Mutational analysis of a nanobody designed against a Helicobacter Sua5 YciO YrdC YwlC family protein

The starting design was a 113-residue nanobody that sat against a Helicobacter Sua5 YciO YrdC YwlC family protein mainly through CDR2, with support from CDR1 and CDR3. Nothing was measured: a computational model supplied both the structures and the effects on binding.

Target sequence: MAFVYLAQSDTTIGLLSKDSEQLNALKKRPKNKSVLIESADFRTLKSLVRAPNAFKNLIRRSAKTTFIYPNLNAVRVIRGRHGDFLKRFKTLYSTSANLTQCTYDKEIASNLADVIVSDERGLFESSSSKIFKLYKNKKVRIR

Starting design: QVQLVESGGGLVQPGRSLRLSCAASGYTLSTAGVAWYRQAPGKQRELVASIYGNDVTFYADSVKGRFTISRDNGKNTVYLQMNSLKPEDTAVYYCNVRTKNYWGQGTQVTVSS

Predicted structure:
Amino acid sequence: MAFVYLAQSDTTIGLLSKDSEQLNALKKRPKNKSVLIESADFRTLKSLVRAPNAFKNLIRRSAKTTFIYPNLNAVRVIRGRHGDFLKRFKTLYSTSANLTQCTYDKEIASNLADVIVSDERGLFESSSSKIFKLYKNKKVRIR
Amino acid sequence: QVQLVESGGGLVQPGRSLRLSCAASGYTLSTAGVAWYRQAPGKQRELVASIYGNDVTFYADSVKGRFTISRDNGKNTVYLQMNSLKPEDTAVYYCNVRTKNYWGQGTQVTVSS
């Protein structure tokens, strides 16, 4: 049983855990539903996926962007202050901090977490990441 | 002022059951994330069971299938039903309001022949 963290990500407020099945259960979704992975750095990313050569520079330059790799892992490499929190974990699974089909509410989100991660920016809903699916030589925008 | 008061501990024989209660005053538990922890002498405190604001529950592997966490919003109380108790369950049991980090003073559970 892992802790669930409420944290201001590089994009928006999220629920994070080492255990993807825990996050899916908490969101009342199927256990095996794919969950976004936040990666602390590119070295960690290389252990999770094989990036297509055509997009290695794009991946390295992109901010606030999630890529779905050929192995179907959805990964965002985290920069900035949230990255400092993330370093001791290397990866955490991440999902939105709202109830399904509801807007973000701070009190409700706090009651879905074990720990609130302090952040000088505050804890608030903001724009979600861009999402691209990557193939060998093709990039498809999902969001 | 927030208070959490655990009750229902005691001395019982292996295989028996106990129900622990965590009653709150000064804070509403109805949508709160609440956990039960336990600490045996000389050991680190360990997480036993959690109930989140949406009533999703999780359990430590050592108690899964034997313990059940639940809440009664009419009594502002969270319970831990402990069945099939083992000597290894002997500990002080604490309730905790997760992100607020409120703690009770604990209730002793002793499982012995």

Residues were numbered sequentially along each chain, without an antibody numbering scheme. The site comprised the target's N-terminus, a helix bearing Q22, A25 and L26, and a helix bearing N111 and L112 that led into the A113 to I116 loop. The binder's Y52 bridged both helices and the loop, with V56 and F58 on the first helix, T31 and G53 hydrogen-bonded to the second, and R98 and T99 on the loop. Each round mutated the baseline, the best design up to that point, and was compared with it.

Round 1 introduced S50->R in CDR2, where the serine had only grazed target M1. Predicted binding improved, and the variant became the baseline. The arginine lay against target M1, hydrogen-bonded to the A2 backbone and formed a salt bridge with D114. Its length and charge probably let it reach polar partners that serine could not.

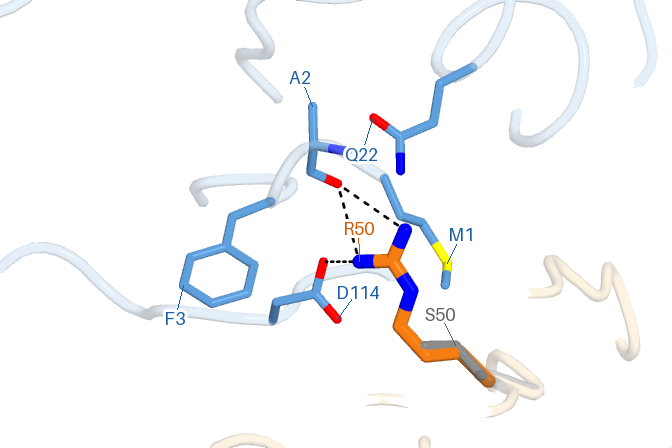
S50->R near target M1, A2 and D114, with the old side chain gray, the new one orange and target residues blue. Dashes in these pictures mark polar contacts in a single prediction; some don't hold up in repeat predictions, and the text doesn't count them.

Round 2 combined R50->A/N54->P in CDR2. R50 had linked target M1, A2 and D114, while N54 had touched target L112 and hydrogen-bonded to the L26 backbone. The variant's affinity appeared much lower in the model. A50 retained only target M1, P54 made no lasting contact, and the binder's G53 lost its bond to target N111. A new salt bridge from binder D55 to target K28 apparently did not compensate.

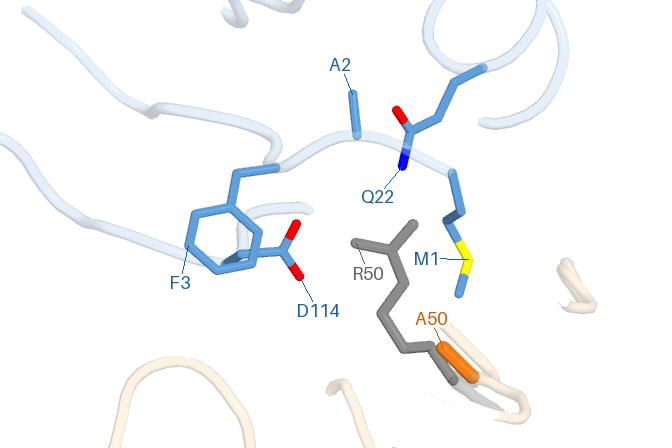
R50->A with target M1, A2 and D114.

Round 3 paired T31->D/R50->H. The backbone of T31, in CDR1, had bonded to target N111, and R50 had held target A2 and D114. This variant was predicted to be by far the weaker binder. D31 kept the backbone bond, but H50 made only a hydrogen bond to target D114. The shorter, largely neutral histidine was a plausible cause, although the aspartate may have contributed.

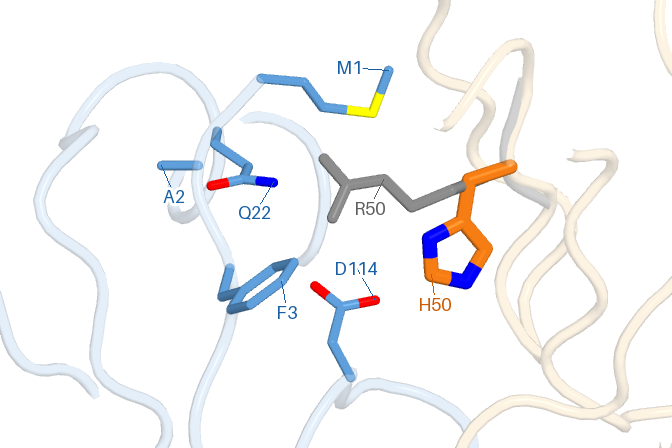
R50->H with target M1, A2 and D114.

Round 4 made G33->L in CDR1, where the glycine had scarcely met target N111. The mutation severely impaired modelled binding. L33 gained side-chain contact and a backbone hydrogen bond with N111, but the binder's R98 lost its salt bridge to target D114, and T99 left D114 and I116. The added bulk seemed to shift CDR3 on the target loop.

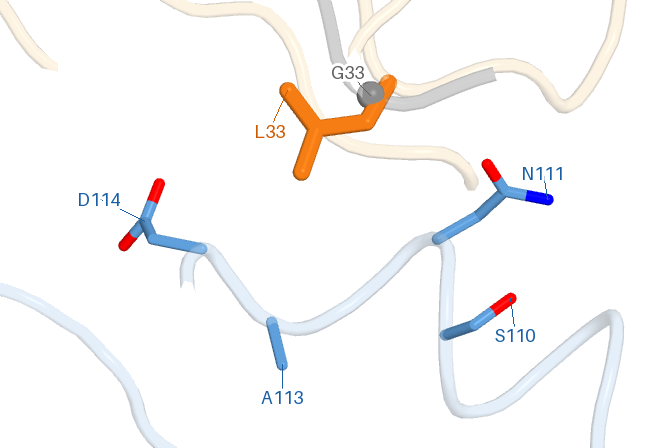
G33->L with target S110, N111 and D114.

Round 5 tested F58->A/R98->D. F58, in CDR2, had rested on target Q22 and A25, and R98, in CDR3, had formed a salt bridge with target D114. The computed effect was unfavorable. A58 only brushed the target, D98 placed a negative charge beside D114, and the binder's R50 lost its hold on target M1 and A2. Repulsion was a likely factor, though neither mutation was isolated.

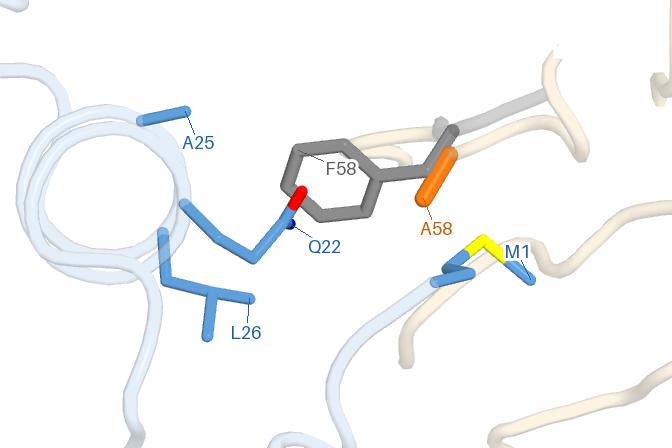
F58->A with target M1, Q22 and A25.

Round 6 introduced R50->S/F58->D, replacing the arginine at target M1, A2 and D114 and the ring on target Q22 and A25. The pair was predicted to strongly disfavor complex formation. D58 touched target M1 and hydrogen-bonded to Q22, but S50 kept only marginal contact with M1 and D114. Undoing the gain of round 1 probably explained at least part of the loss.

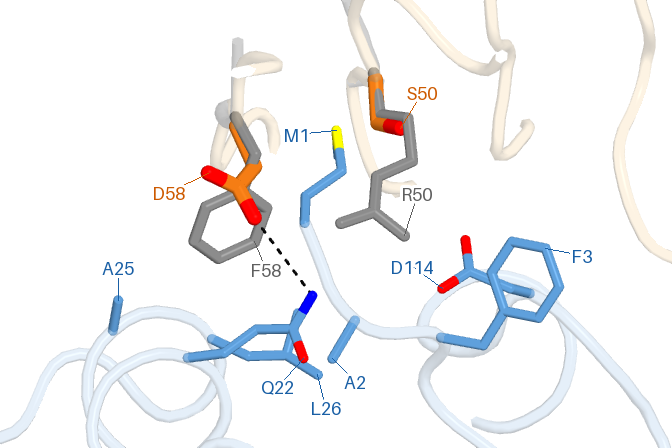
R50->S/F58->D with target M1, A2, Q22, A25 and D114.

Round 7 combined Y52->E/G53->S in CDR2. Y52 had lain against target L26, L112, A113 and D114, hydrogen-bonding to the last, and G53 had bonded to target N111 backbone to backbone. Predicted engagement fell sharply, and the model could not place the binder reliably. Glutamate would presumably suit neither the leucines nor the acidic D114, and serine may have crowded the close backbone approach.

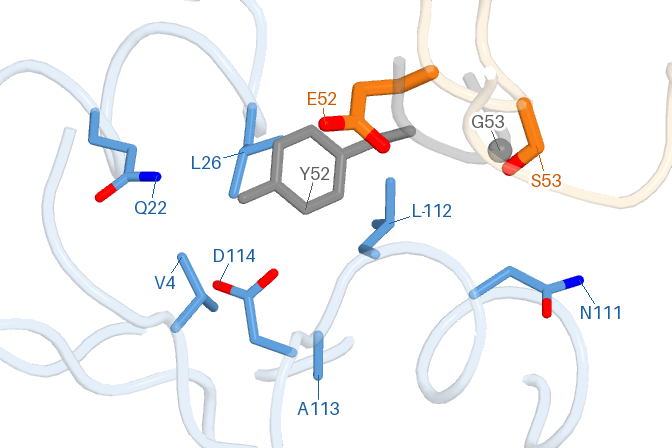
Y52->E/G53->S with target L26, N111, L112 and D114.

Round 8 paired A32->I/F58->L. A32, in CDR1, had lightly touched target N111, and F58 had covered target Q22 and A25. Computed affinity was far below that of the baseline. I32 gained little contact, and the backbone bond to target N111 passed from binder T31 to G33. L58 met target M1 and Q22 but not A25. A displaced CDR1 was one possible explanation.

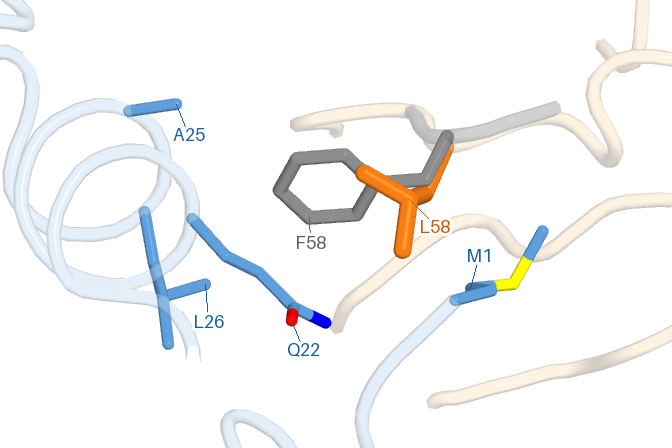
F58->L with target M1, Q22 and A25.

Round 9 tested T31->Q/Y52->V, altering the residue bonded to target N111 and the ring on target L26 and L112. The variant was expected to bind much more weakly, and no dependable arrangement of the complex emerged. Valine, though hydrophobic, was probably too short to span the surface covered by the ring; the glutamine's share was unknown.

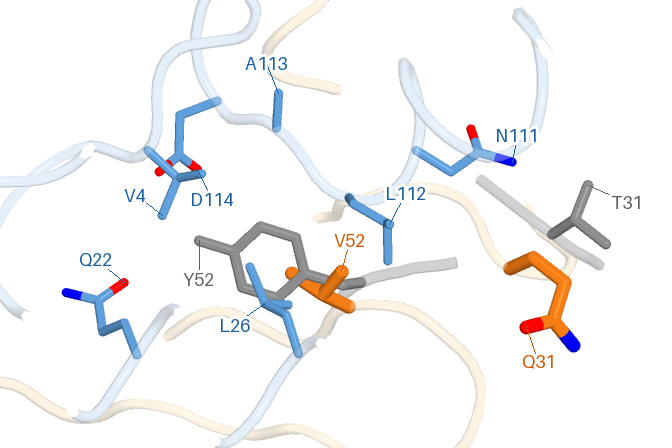
Y52->V/T31->Q with target L26, N111 and L112.

Round 10 made G53->T/V56->M in CDR2. G53 had bonded to the target's N111 backbone, and V56 had contacted target A25, L26 and K28. These mutations greatly impaired predicted binding and left the binder's position uncertain. As in round 7, a side chain at 53 may have obstructed the backbone contact, but another mutation again accompanied it.

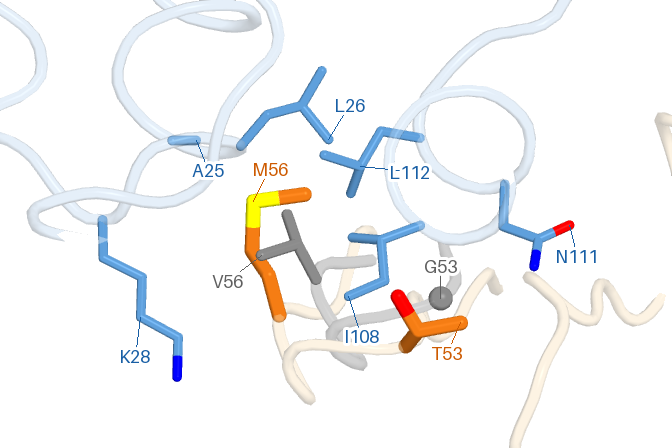
V56->M/G53->T with target A25, L26, K28 and N111.

Round 11 introduced T99->K in CDR3, where the threonine had sat against target A113, D114 and I116. The prediction was unfavorable. K99 formed a salt bridge with target E107, hydrogen-bonded to S110 and N111 and kept I116, but left A113 and D114. These probably exposed polar contacts seemed to be worth less than the threonine's close fit to the loop.

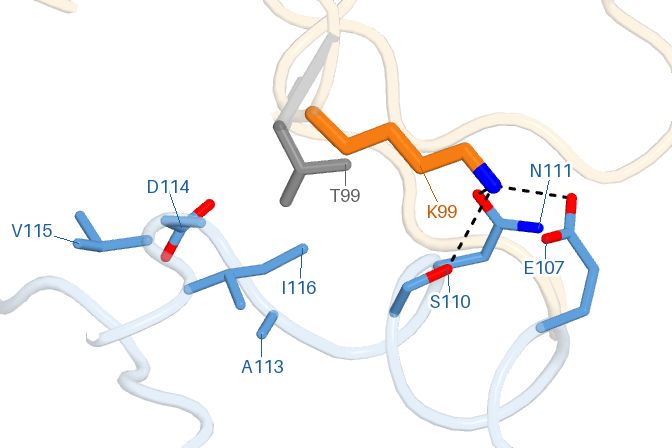
T99->K with target E107, S110, N111, A113 and I116.

Round 12 combined T31->N/R98->K. T31 had made a backbone bond to target N111, and R98 a salt bridge with target D114. The pair favored complex formation in the model and was carried into the baseline. N31 and K98 reproduced the interactions of their predecessors, so the contacts neither explained the gain nor showed which mutation supplied it.

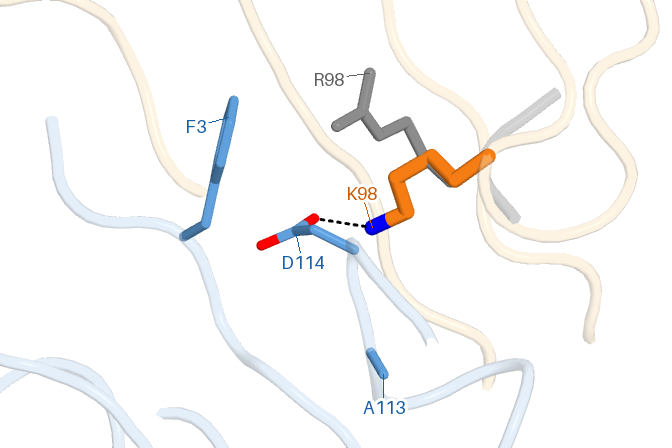
R98->K with target F3, A113 and D114.

Round 13 paired Y52->N/T99->A. Y52 had contacted target V4, L26, L112, A113 and D114, and T99 had contacted target A113, D114 and I116. Modelled engagement was greatly reduced, with no reliable placement of the binder. Both replacements were smaller, and together they probably removed too much nonpolar contact.

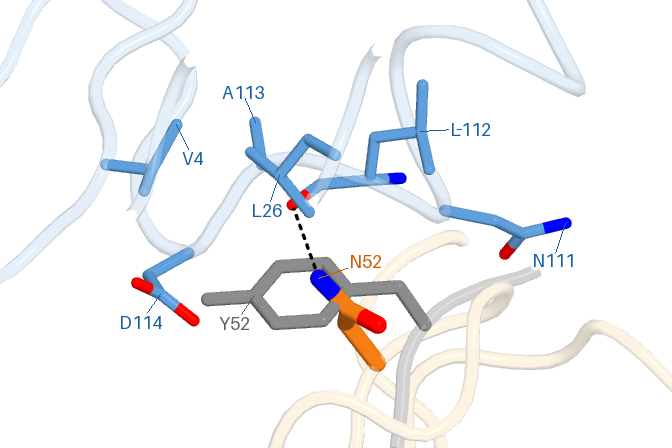
Y52->N with target V4, L26, L112 and D114.

Round 14 tested G33->R, again at the glycine that skimmed target N111. Predicted affinity was much lower, and the model did not settle on a binding orientation. Since leucine had also fared poorly here, lack of room seemed a likelier cause than charge.

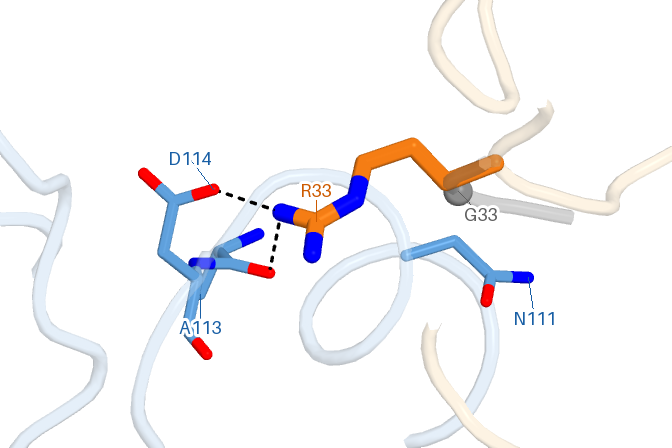
G33->R with target N111, A113 and D114.

Round 15 made A32->N, where the alanine had only slight contact with target N111. The variant was computed to be a far weaker binder. N32 touched and hydrogen-bonded to N111, while binder V56 lost target A25 and binder T99 lost target A113. The larger side chain may have tilted the binder, gaining a local bond at the expense of the wider fit.

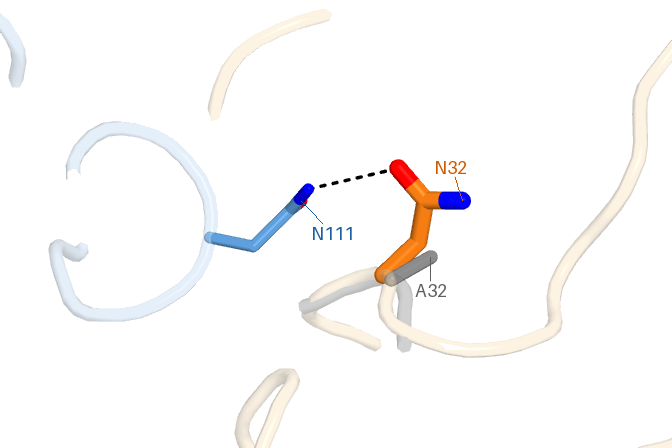
A32->N with target N111.

Round 16 introduced F58->I/T99->W. F58 had lain on target Q22 and A25, and T99 on target A113, D114 and I116. Predicted binding was severely impaired, and the complex had no well-defined geometry. Tryptophan may have been too large for the space beside the loop, although the isoleucine could not be excluded as a cause.

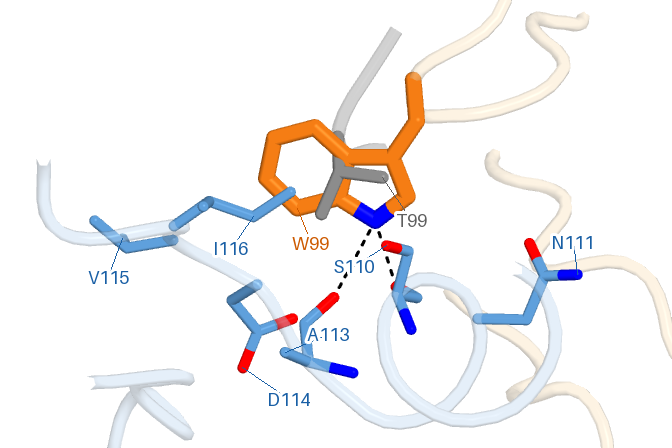
T99->W with target A113, D114, V115 and I116.

Round 17 combined G33->L/R50->K, replacing the glycine near target N111 and the arginine at target M1, A2 and D114. The computed effect was strongly unfavorable. L33 again engaged N111, and K50 kept M1 and the D114 salt bridge but not the A2 bond. The binder's K98 lost its salt bridge, and T99 left target A113 and I116. This resembled round 4, so the leucine alone might have accounted for the result.

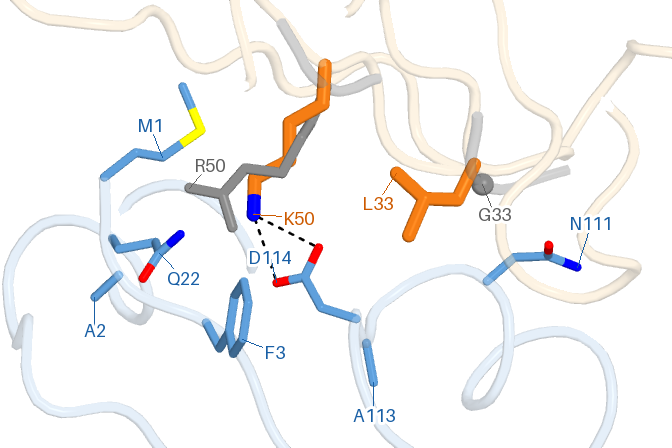
R50->K/G33->L with target M1, A2, N111 and D114.

Round 18 paired Y52->F/F58->S. Y52 had covered target V4, L26, L112 and A113 and hydrogen-bonded to D114, while F58 had rested on target Q22 and A25. The pair was predicted to favor complex formation and became the baseline. F52 gave up D114 but kept the nonpolar contacts and reached target Q22, to which the binder's S58 and R50 both now hydrogen-bonded. The ring thus appeared to matter more than its hydroxyl, and serine may have opened room around Q22, though the two effects were not separated.

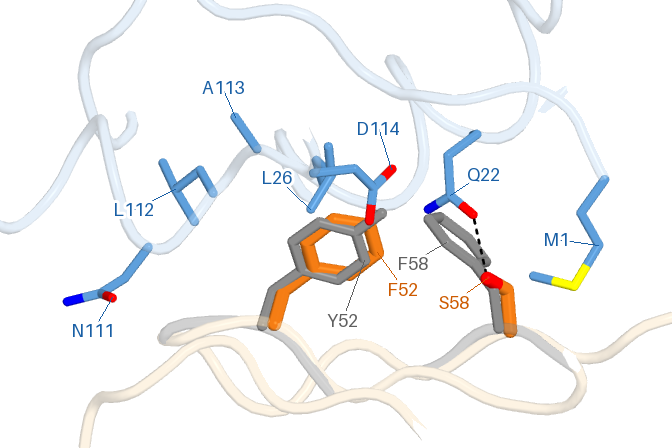
Y52->F/F58->S with target Q22, L26, L112 and D114.

The best design overall carried T31->N/S50->R/Y52->F/F58->S/R98->K. It was predicted to bind far better than the starting design, and its interface was modelled with confidence.

Final design: QVQLVESGGGLVQPGRSLRLSCAASGYTLSNAGVAWYRQAPGKQRELVARIFGNDVTSYADSVKGRFTISRDNGKNTVYLQMNSLKPEDTAVYYCNVKTKNYWGQGTQVTVSS

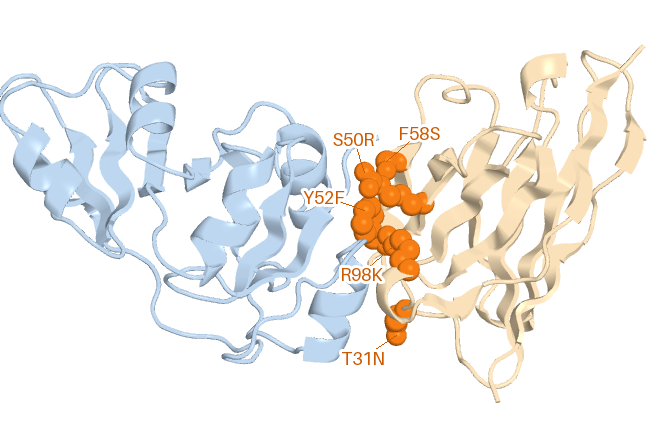
The whole final complex, with the target pale blue, the binder pale orange and side chains that differ from the start as orange spheres.

Taken together, the predictions favored an aromatic ring at binder position 52, on the nonpolar patch of target V4, L26, L112 and A113, supported by binder V56 on target A25 and L26. They favored positive charge around target D114, from arginine at 50, which also reached target M1, A2 and Q22, and from lysine or arginine at 98. Target N111 was best met by backbone hydrogen bonds, with glycine at binder positions 33 and 53, alanine at 32 and, in the best design, asparagine at 31. Threonine at 99 suited the target's A113 to I116 loop, and the binder's unchanged K100 ultimately paired with target E107. Serine at 58 offered target Q22 a small polar partner, but was tested only alongside F52.

The predictions argued most directly against larger side chains at 32 and 33 and lysine at 99, each tested alone. Evidence from paired mutations also discouraged shortening R50, removing the ring at 52, replacing G53 and placing an acid beside target D114. New polar contacts were generally not favored when they came at the cost of the existing fit to the target loop.